# Shaping a nanobody against ribosomal protein uL11B

The starting design is a nanobody that rests all three CDR loops on large ribosomal subunit protein uL11B from Halalkalibacterium halodurans. Every structure and outcome here is a prediction, and none comes from measurement.

Target sequence: MEKVIKQIVTINLEAGKANPAKVGKDLAPTGINLLGFCNQYNEMTKLQLGLVVPAKITIYEDRSFNVKLKTPPAAFLLKKYAGVEKGAAQPGKEVVGSITTQQLRTIAEIKLPDLNTTSIDRAMKIIAGTARNMGINIEDD

Starting design: QLQLVESGGGLVQAGGSMRLSCAASRNVDDYGMGWHRQAPGKQRELVAKIFVSSTSYADSVKGRFTISRDNTKNTVYLQMNSLKVEDTAVYYCAAQRPGFVEIYWGQGTQVTVSS

In silico complex, binder last:
Amino acid sequence: MEKVIKQIVTINLEAGKANPAKVGKDLAPTGINLLGFCNQYNEMTKLQLGLVVPAKITIYEDRSFNVKLKTPPAAFLLKKYAGVEKGAAQPGKEVVGSITTQQLRTIAEIKLPDLNTTSIDRAMKIIAGTARNMGINIEDD
Amino acid sequence: QLQLVESGGGLVQAGGSMRLSCAASRNVDDYGMGWHRQAPGKQRELVAKIFVSSTSYADSVKGRFTISRDNTKNTVYLQMNSLKVEDTAVYYCAAQRPGFVEIYWGQGTQVTVSS
Repeated sequence: MEKVIKQIVTINLEAGKANPAKVGKDLAPTGINLLGFCNQYNEMTKLQLGLVVPAKITIYEDRSFNVKLKTPPAAFLLKKYAGVEKGAAQPGKEVVGSITTQQLRTIAEIKLPDLNTTSIDRAMKIIAGTARNMGINIEDD
Repeated sequence: QLQLVESGGGLVQAGGSMRLSCAASRNVDDYGMGWHRQAPGKQRELVAKIFVSSTSYADSVKGRFTISRDNTKNTVYLQMNSLKVEDTAVYYCAAQRPGFVEIYWGQGTQVTVSS
């Protein structure tokens, strides 16, 4: 018999730095081995330190689990490429940084596997919308 | 697939400097890049990594090593200053896309620091 899915949980985690205290709120109710998950996630992401790498966790009725990594959040990537730590407090009135169109394309390429489109042009529009909401301008190369 | 080729290794006296290069076979703007090293009898350890302009270093090399990248040349550099005998190792370039587990490795370049 195939394993029966009990629950699917996606959590944002800092690469390489998962521990039971950080994941307990989201995962302790699921009954999975928290330390086991943390060790697996940290091994999977050990070379991505400094990034936020979400984990999509499929949890089965027998309390086994499967982990799939997701691409970093668009907001996180935008801050990294713009060189800023925080988005604007008043988007539309405040510009906190900028990226180039080529950087926008690069971010869109990173995100494309997790977006509901196969079109890079549509992905770039999605990312540009997030940038506007954060006070990050997009400038010509 | 992505290929990485290291160069710049060799023999250097303690206190000296050396610059390693890692050439990628294609554009790597969307990759996190890093340098690892493996000394004889030890496990491979992370030395430095870079994503965009954000850098991180192992404590043992902070202040002495600098990682940088030139995306127009698809190349990552490791500038190593104030070299110590303990820095003797094979140095490997690594690349990884954010959110993926696959890591691309170079073949390695030997760095030997003599006293």

Residues are numbered sequentially along each chain, without an antibody scheme. CDR3 lies across the target's Leu47–Leu51 loop, CDR2 reaches its helical residues Lys80 and Tyr81, and CDR1 sits by its Glu109 and Ile110. Each candidate is built on the current lead, initially the starting design, and compared with it.

## CDR3 and its CDR2 neighbors

Q: Binder Val101 touches target Met44 and Leu69. If we introduce V101F, should we expect improvement?

A: No, expect a decline. Phe101 keeps Met44 but loses Leu69, and binder Asp29 loses its backbone hydrogen bond to target Tyr81. An aromatic ring may be too bulky here.

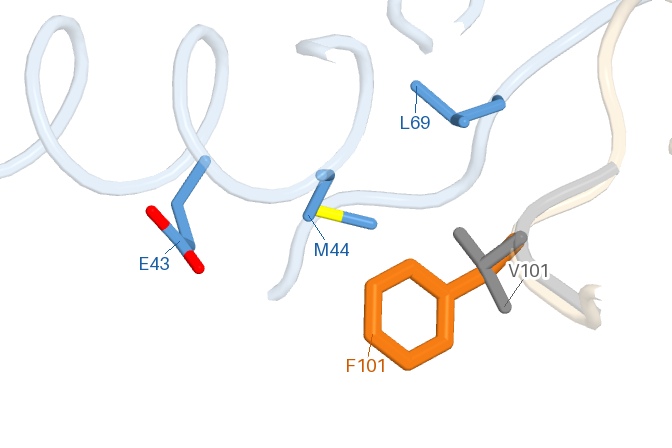
V101F beside target Met44 and Leu69, with the old side chain gray, the new one orange and target residues blue. Each close-up shows one of several predicted models, with close polar atoms joined by dashes; the discussion ignores those that don't recur across predictions.

Q: Binder Phe51 contacts target Leu51, Leu77, Lys80 and Tyr81, while binder Gln96 and Phe100 meet target Gln48. With F51M+Q96V+F100H, would binding remain the same?

A: No, it is predicted to fall sharply. No reliable pose emerges, and the blame cannot be divided among the mutations.

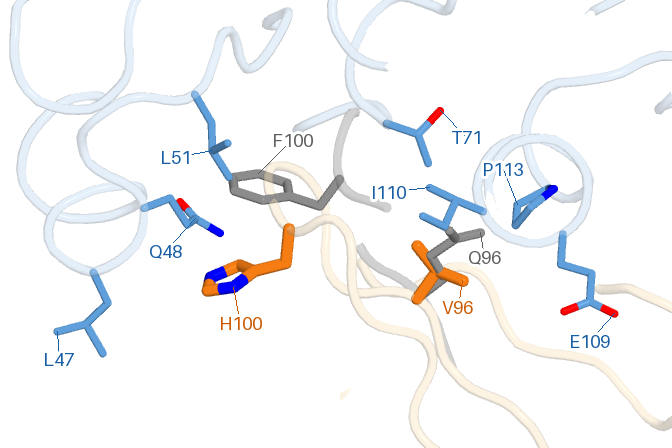
F100H and Q96V with target Gln48 and Pro113, the old binder overlaid on the new pose.

Q: Binder Ser54 and Gly99 hydrogen-bond to target Lys80 and Gln48, respectively, while Val101 and Ile103 cover target Met44, Leu69 and Leu47. What would you anticipate from S54G+G99M+V101M+I103F?

A: A large predicted decline. The binder's placement becomes uncertain, so contacts cannot explain it.

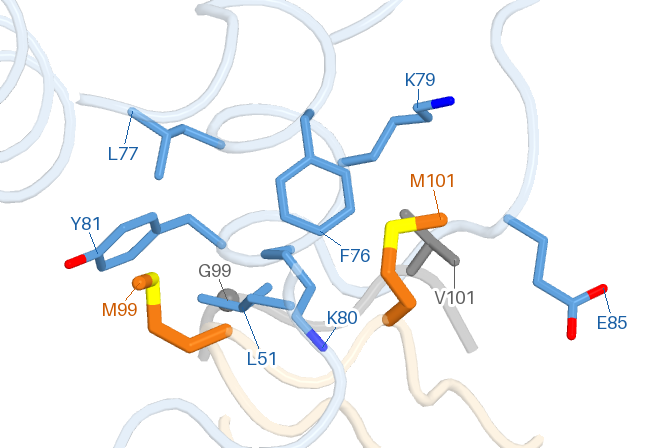
G99M and V101M with target Phe76, Lys80 and Tyr81, the old binder overlaid on the new pose.

## CDR1 and the patch around target Ile110

Q: Binder Asp30 touches target Ile110, close to Glu109. Might D30T bind more poorly?

A: No, it is predicted to bind better and becomes the current lead. Thr30 rests against both residues, and binder Phe51 trades target Tyr81 for Ile110. Removing a negative charge beside Glu109 probably relieves repulsion.

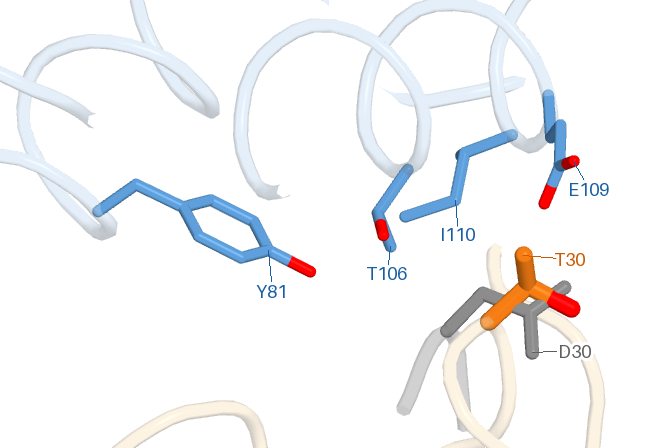
D30T beside target Glu109 and Ile110.

Q: Binder Thr30 now meets target Glu109 and Ile110, Gln96 and Gly99 engage target Gln48, and Pro98 sits against target Leu51 and Pro72. Should T30H+Q96N+P98A+G99W improve things?

A: No, expect a steep decline, with no dependable pose. Replacing both proline and glycine may disrupt the shape of CDR3, though neither change is isolated.

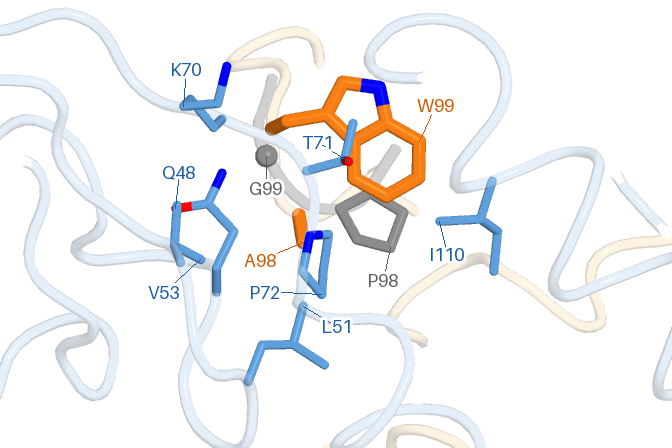
G99W and P98A with target Gln48, Leu51 and Pro72.

Q: Binder Phe51 touches target Leu51, Leu77, Lys80 and Ile110. If F51W is the only difference, does binding stay the same?

A: No, predicted binding decreases. Trp51 gains target Phe76 and Tyr81 but loses Ile110, so the larger ring may sit less well despite its reach.

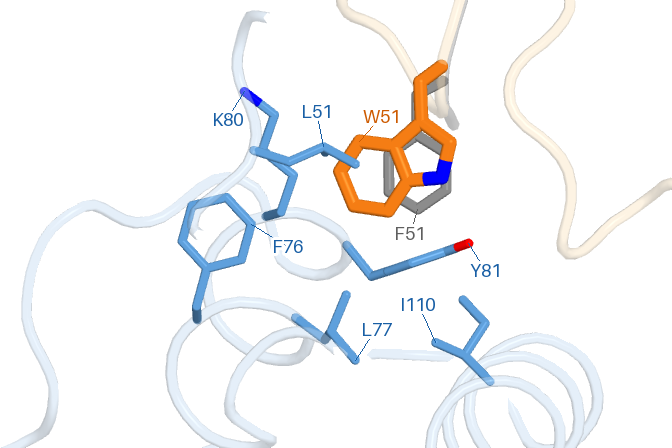
F51W among target Phe76, Tyr81 and Ile110.

Q: Binder Pro98 lies against target Leu51 and Pro72. What would you expect from P98W?

A: A large predicted decline, without a convincing pose. Tryptophan probably overfills this spot and removes proline's constraint on the loop.

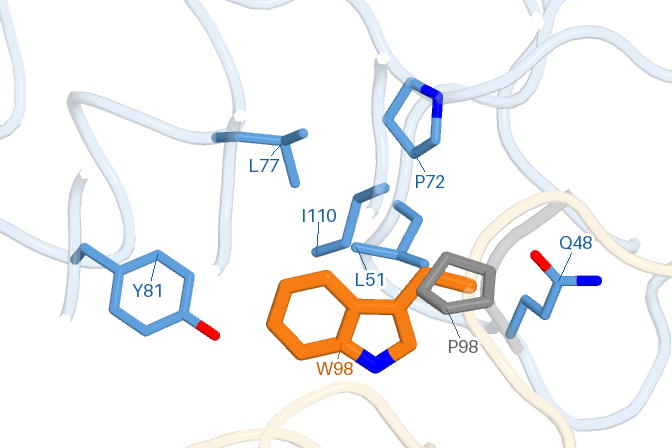
P98W near target Leu51 and Pro72.

## Along the target's Leu47–Leu51 loop

Q: Binder Lys49 hydrogen-bonds to the backbone of target Leu49, Pro98 touches target Leu51 and Pro72, and Phe100 covers target Pro113. Might K49W+P98M+F100L bind more poorly?

A: Yes, much poorer binding is expected. Met98 keeps proline's partners, but Trp49 only grazes the target, Leu100 loses Pro113, and binder Gly99 loses its bond to target Gln48. Any of these losses could contribute.

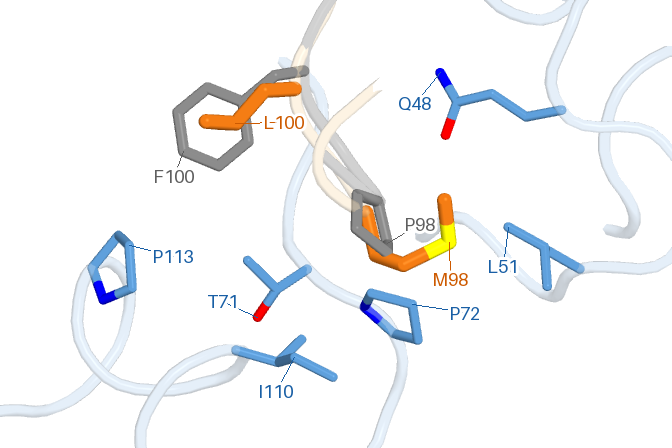
P98M and F100L with target Gln48, Pro72 and Pro113.

Q: Binder Lys49 meets target Leu49, Gln96 meets target Gln48, and Val101 meets target Met44 and Leu69. Should K49L+Q96F+V101M improve the binder?

A: Yes, improvement is expected, and this becomes the current lead. Binder Leu49 touches target Gln48 and Leu49, Phe96 adds target Leu51, and Met101 keeps only Met44. Extra nonpolar contact with the loop may help, but no single mutation earns the credit.

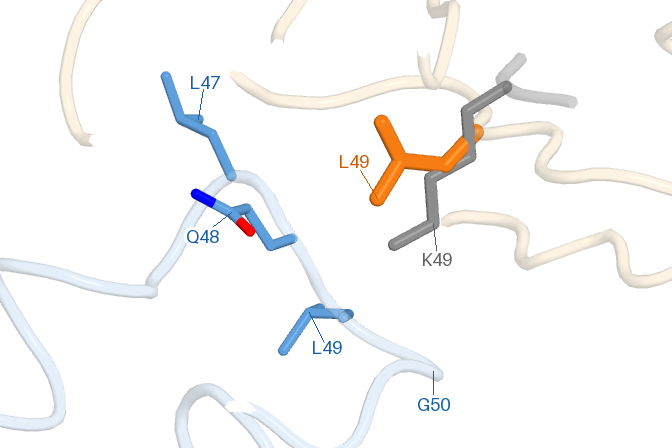
K49L beside target Gln48 and Leu49.

Q: Binder Met33 has no lasting target contact, while its Leu49 touches the target loop and Met101 touches target Met44. Would M33V+L49K+M101P leave binding unchanged?

A: Yes, predicted binding is about the same, so the lead stays. Val33 also lacks a steady partner, Lys49 regains its backbone bond, and Pro101 meets target Leu69 instead. These exchanges may balance out.

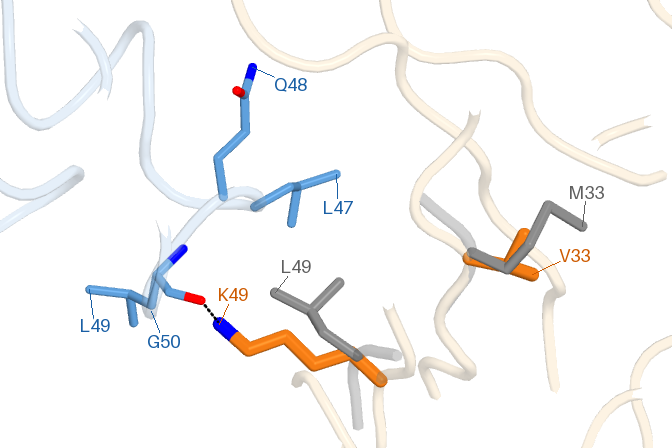
L49K and M33V with target Leu47, Gln48 and Leu49.

Q: Binder Thr30, Leu49, Val52 and Ser54 contact the target's Ile110, loop, Tyr81 and Lys80, respectively. What would you anticipate from T30A+L49K+V52A+S54D?

A: Essentially no predicted change. Asp54 forms a salt bridge with Lys80, Lys49 bonds to the loop backbone, Ala52 retains Tyr81, and Ala30 only brushes the target. Gains may offset losses, and nothing carries forward.

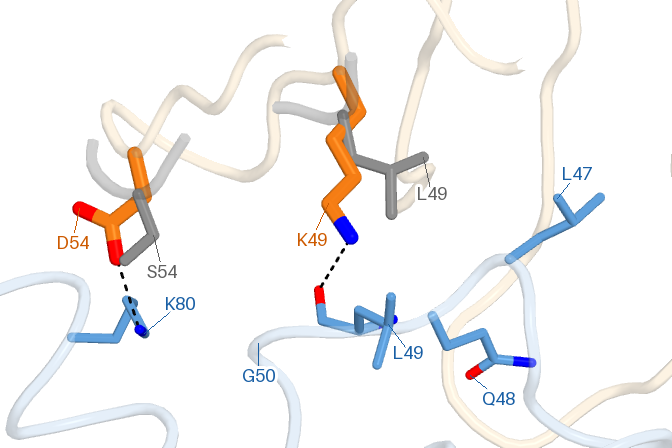
L49K and S54D with target Leu49 and Lys80.

Q: Binder Phe96 rests on target Gln48 and Leu51. Might F96Q bind more poorly?

A: No, similar binding is expected, and the lead stands. Gln96 keeps only Gln48. The ring seems dispensable, suggesting that the earlier gain owes more to K49L, V101M or both.

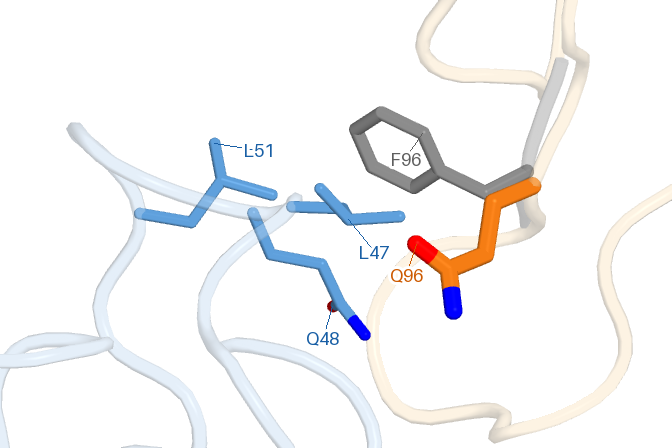
F96Q beside target Gln48 and Leu51.

## CDR2 and the helix carrying target Lys80

Q: Binder Leu49 contacts the target loop, Ser53 and Ser56 skim target Lys80 and Leu49, and Phe100 covers target Pro113. Should we expect improvement from L49W+S53W+S56L+F100Q?

A: No, expect a decline. Trp49 and Leu56 lie on the loop, while Trp53 bonds to the backbone of target Gly50 and spreads over the helix. However, Gln100 loses Pro113, and binder Phe51 and Ser54 lose contacts, which may outweigh the additions.

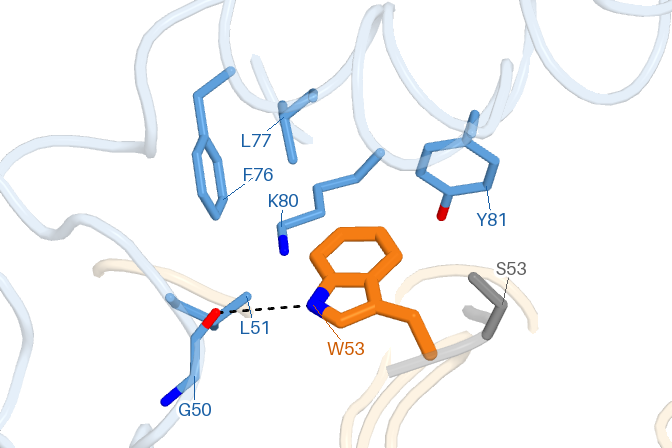
S53W among target Gly50, Phe76, Lys80 and Tyr81.

Q: Binder Phe51 touches target Leu51, Leu77 and Ile110, while binder Val52, Gly99 and Ile103 meet target Tyr81, Gln48 and Leu47, respectively. Would binding hold steady with F51I+V52I+G99I+I103V?

A: No, a large drop is predicted, and the pose is unresolved. Every candidate replacing Gly99 fares badly, hinting that side chains fit poorly there, although other mutations always accompany the change.

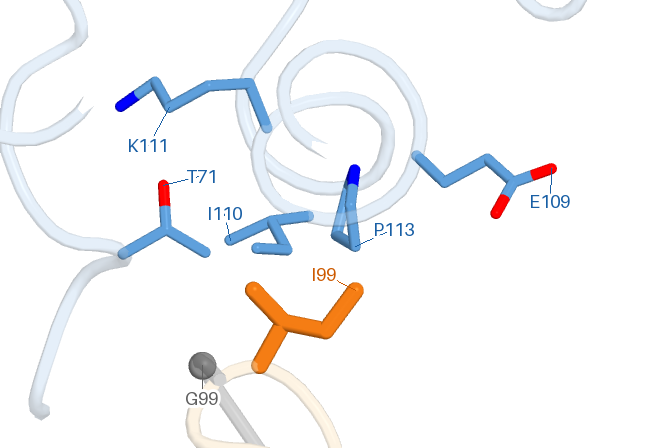
G99I with target Glu109, Ile110 and Pro113, the old binder overlaid on the new pose.

Q: Binder Ser54 hydrogen-bonds to target Lys80. What would you expect from S54D alone?

A: Essentially no predicted change, so the lead keeps serine. Asp54 makes a salt bridge with Lys80, but the cost of shedding water may cancel the benefit.

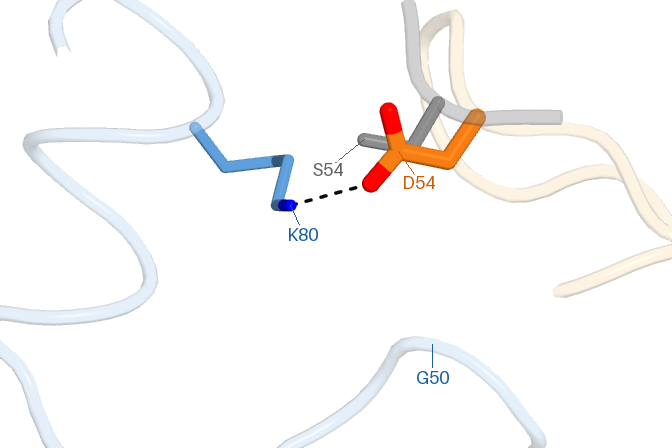
S54D beside target Gly50 and Lys80.

Q: Binder Val52 leans on target Tyr81. Might V52A bind more poorly?

A: No, predicted binding is similar, and valine stays. Ala52 touches target Lys80 and Tyr81, so a methyl group appears sufficient.

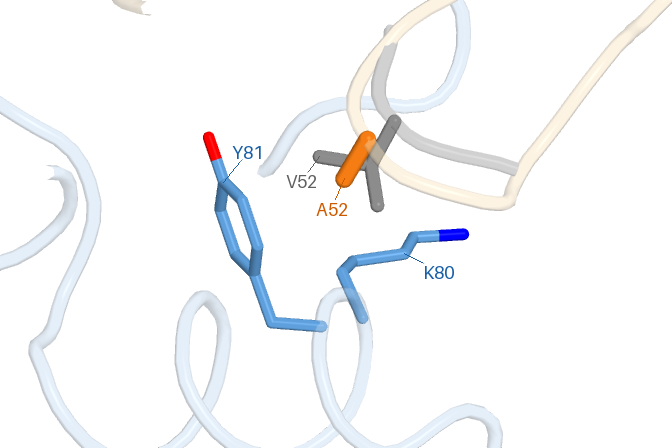
V52A beside target Lys80 and Tyr81.

## CDR3 near target Met44

Q: Binder Leu49 and Phe96 both contact target Gln48, Met101 touches target Met44, and Ile103 touches target Leu47. If we introduce L49K+F96Q+M101P+I103F, should the binder improve?

A: Yes, improvement is expected, making this the current lead. Gln96 hydrogen-bonds to target Gln48 and the backbones of Met44 and Leu47, while Lys49 bonds to the backbone of target Lys46. Pro101 spans target Met44 and Leu69, and Phe103 covers Lys46 and Leu47. The mutations may together seat the binder more snugly, but I103F is never tested alone.

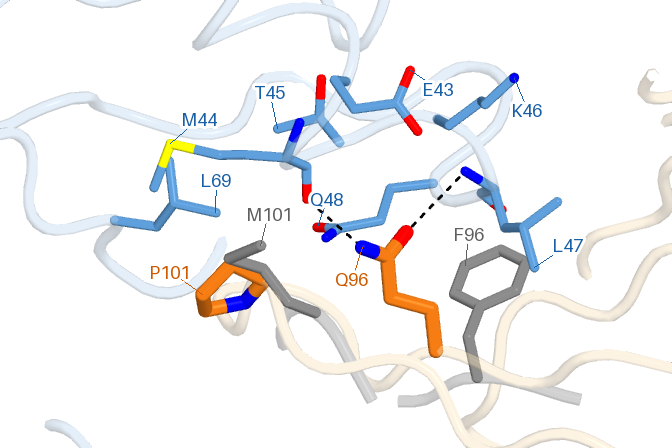
F96Q and M101P with target Met44, Leu47, Gln48 and Leu69.

## The whole interface

That candidate is the best overall. With binder positions 49 and 96 restored, it differs from the start by D30T+V101P+I103F and is predicted to bind far better.

Final design: QLQLVESGGGLVQAGGSMRLSCAASRNVDTYGMGWHRQAPGKQRELVAKIFVSSTSYADSVKGRFTISRDNTKNTVYLQMNSLKVEDTAVYYCAAQRPGFPEFYWGQGTQVTVSS

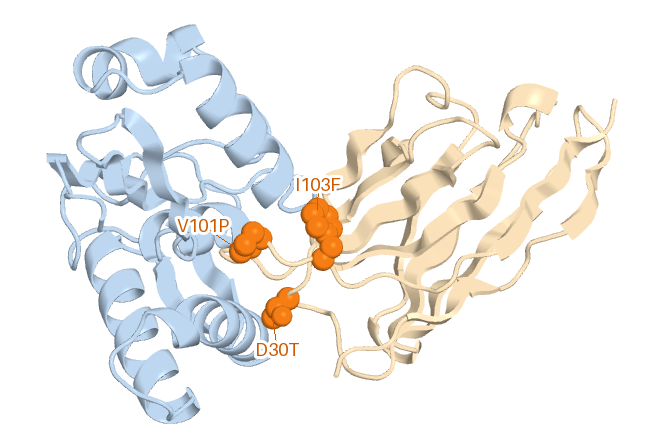
The final complex, with the target pale blue, the binder pale orange and side chains that differ from the start as orange spheres.

The predictions favor a CDR3 that fits closely around target Gln48, with hydrogen bonds from binder Gln96 and the backbones of Gly99 and Phe100. Nonpolar contacts surround them: binder Pro98 against target Leu51 and Pro72, Phe100 on target Pro113, compact Pro101 by target Met44 and Leu69, and Phe103 over target Leu47.

Elsewhere on the binder, they favor a small neutral residue at 30, phenylalanine at 51, and lysine or leucine at 49, while tolerating alanine at 52 and aspartate at 54. They argue against a negative charge beside target Glu109, tryptophan at binder positions 51 or 98, phenylalanine at 101 and, less certainly, replacing Gly99.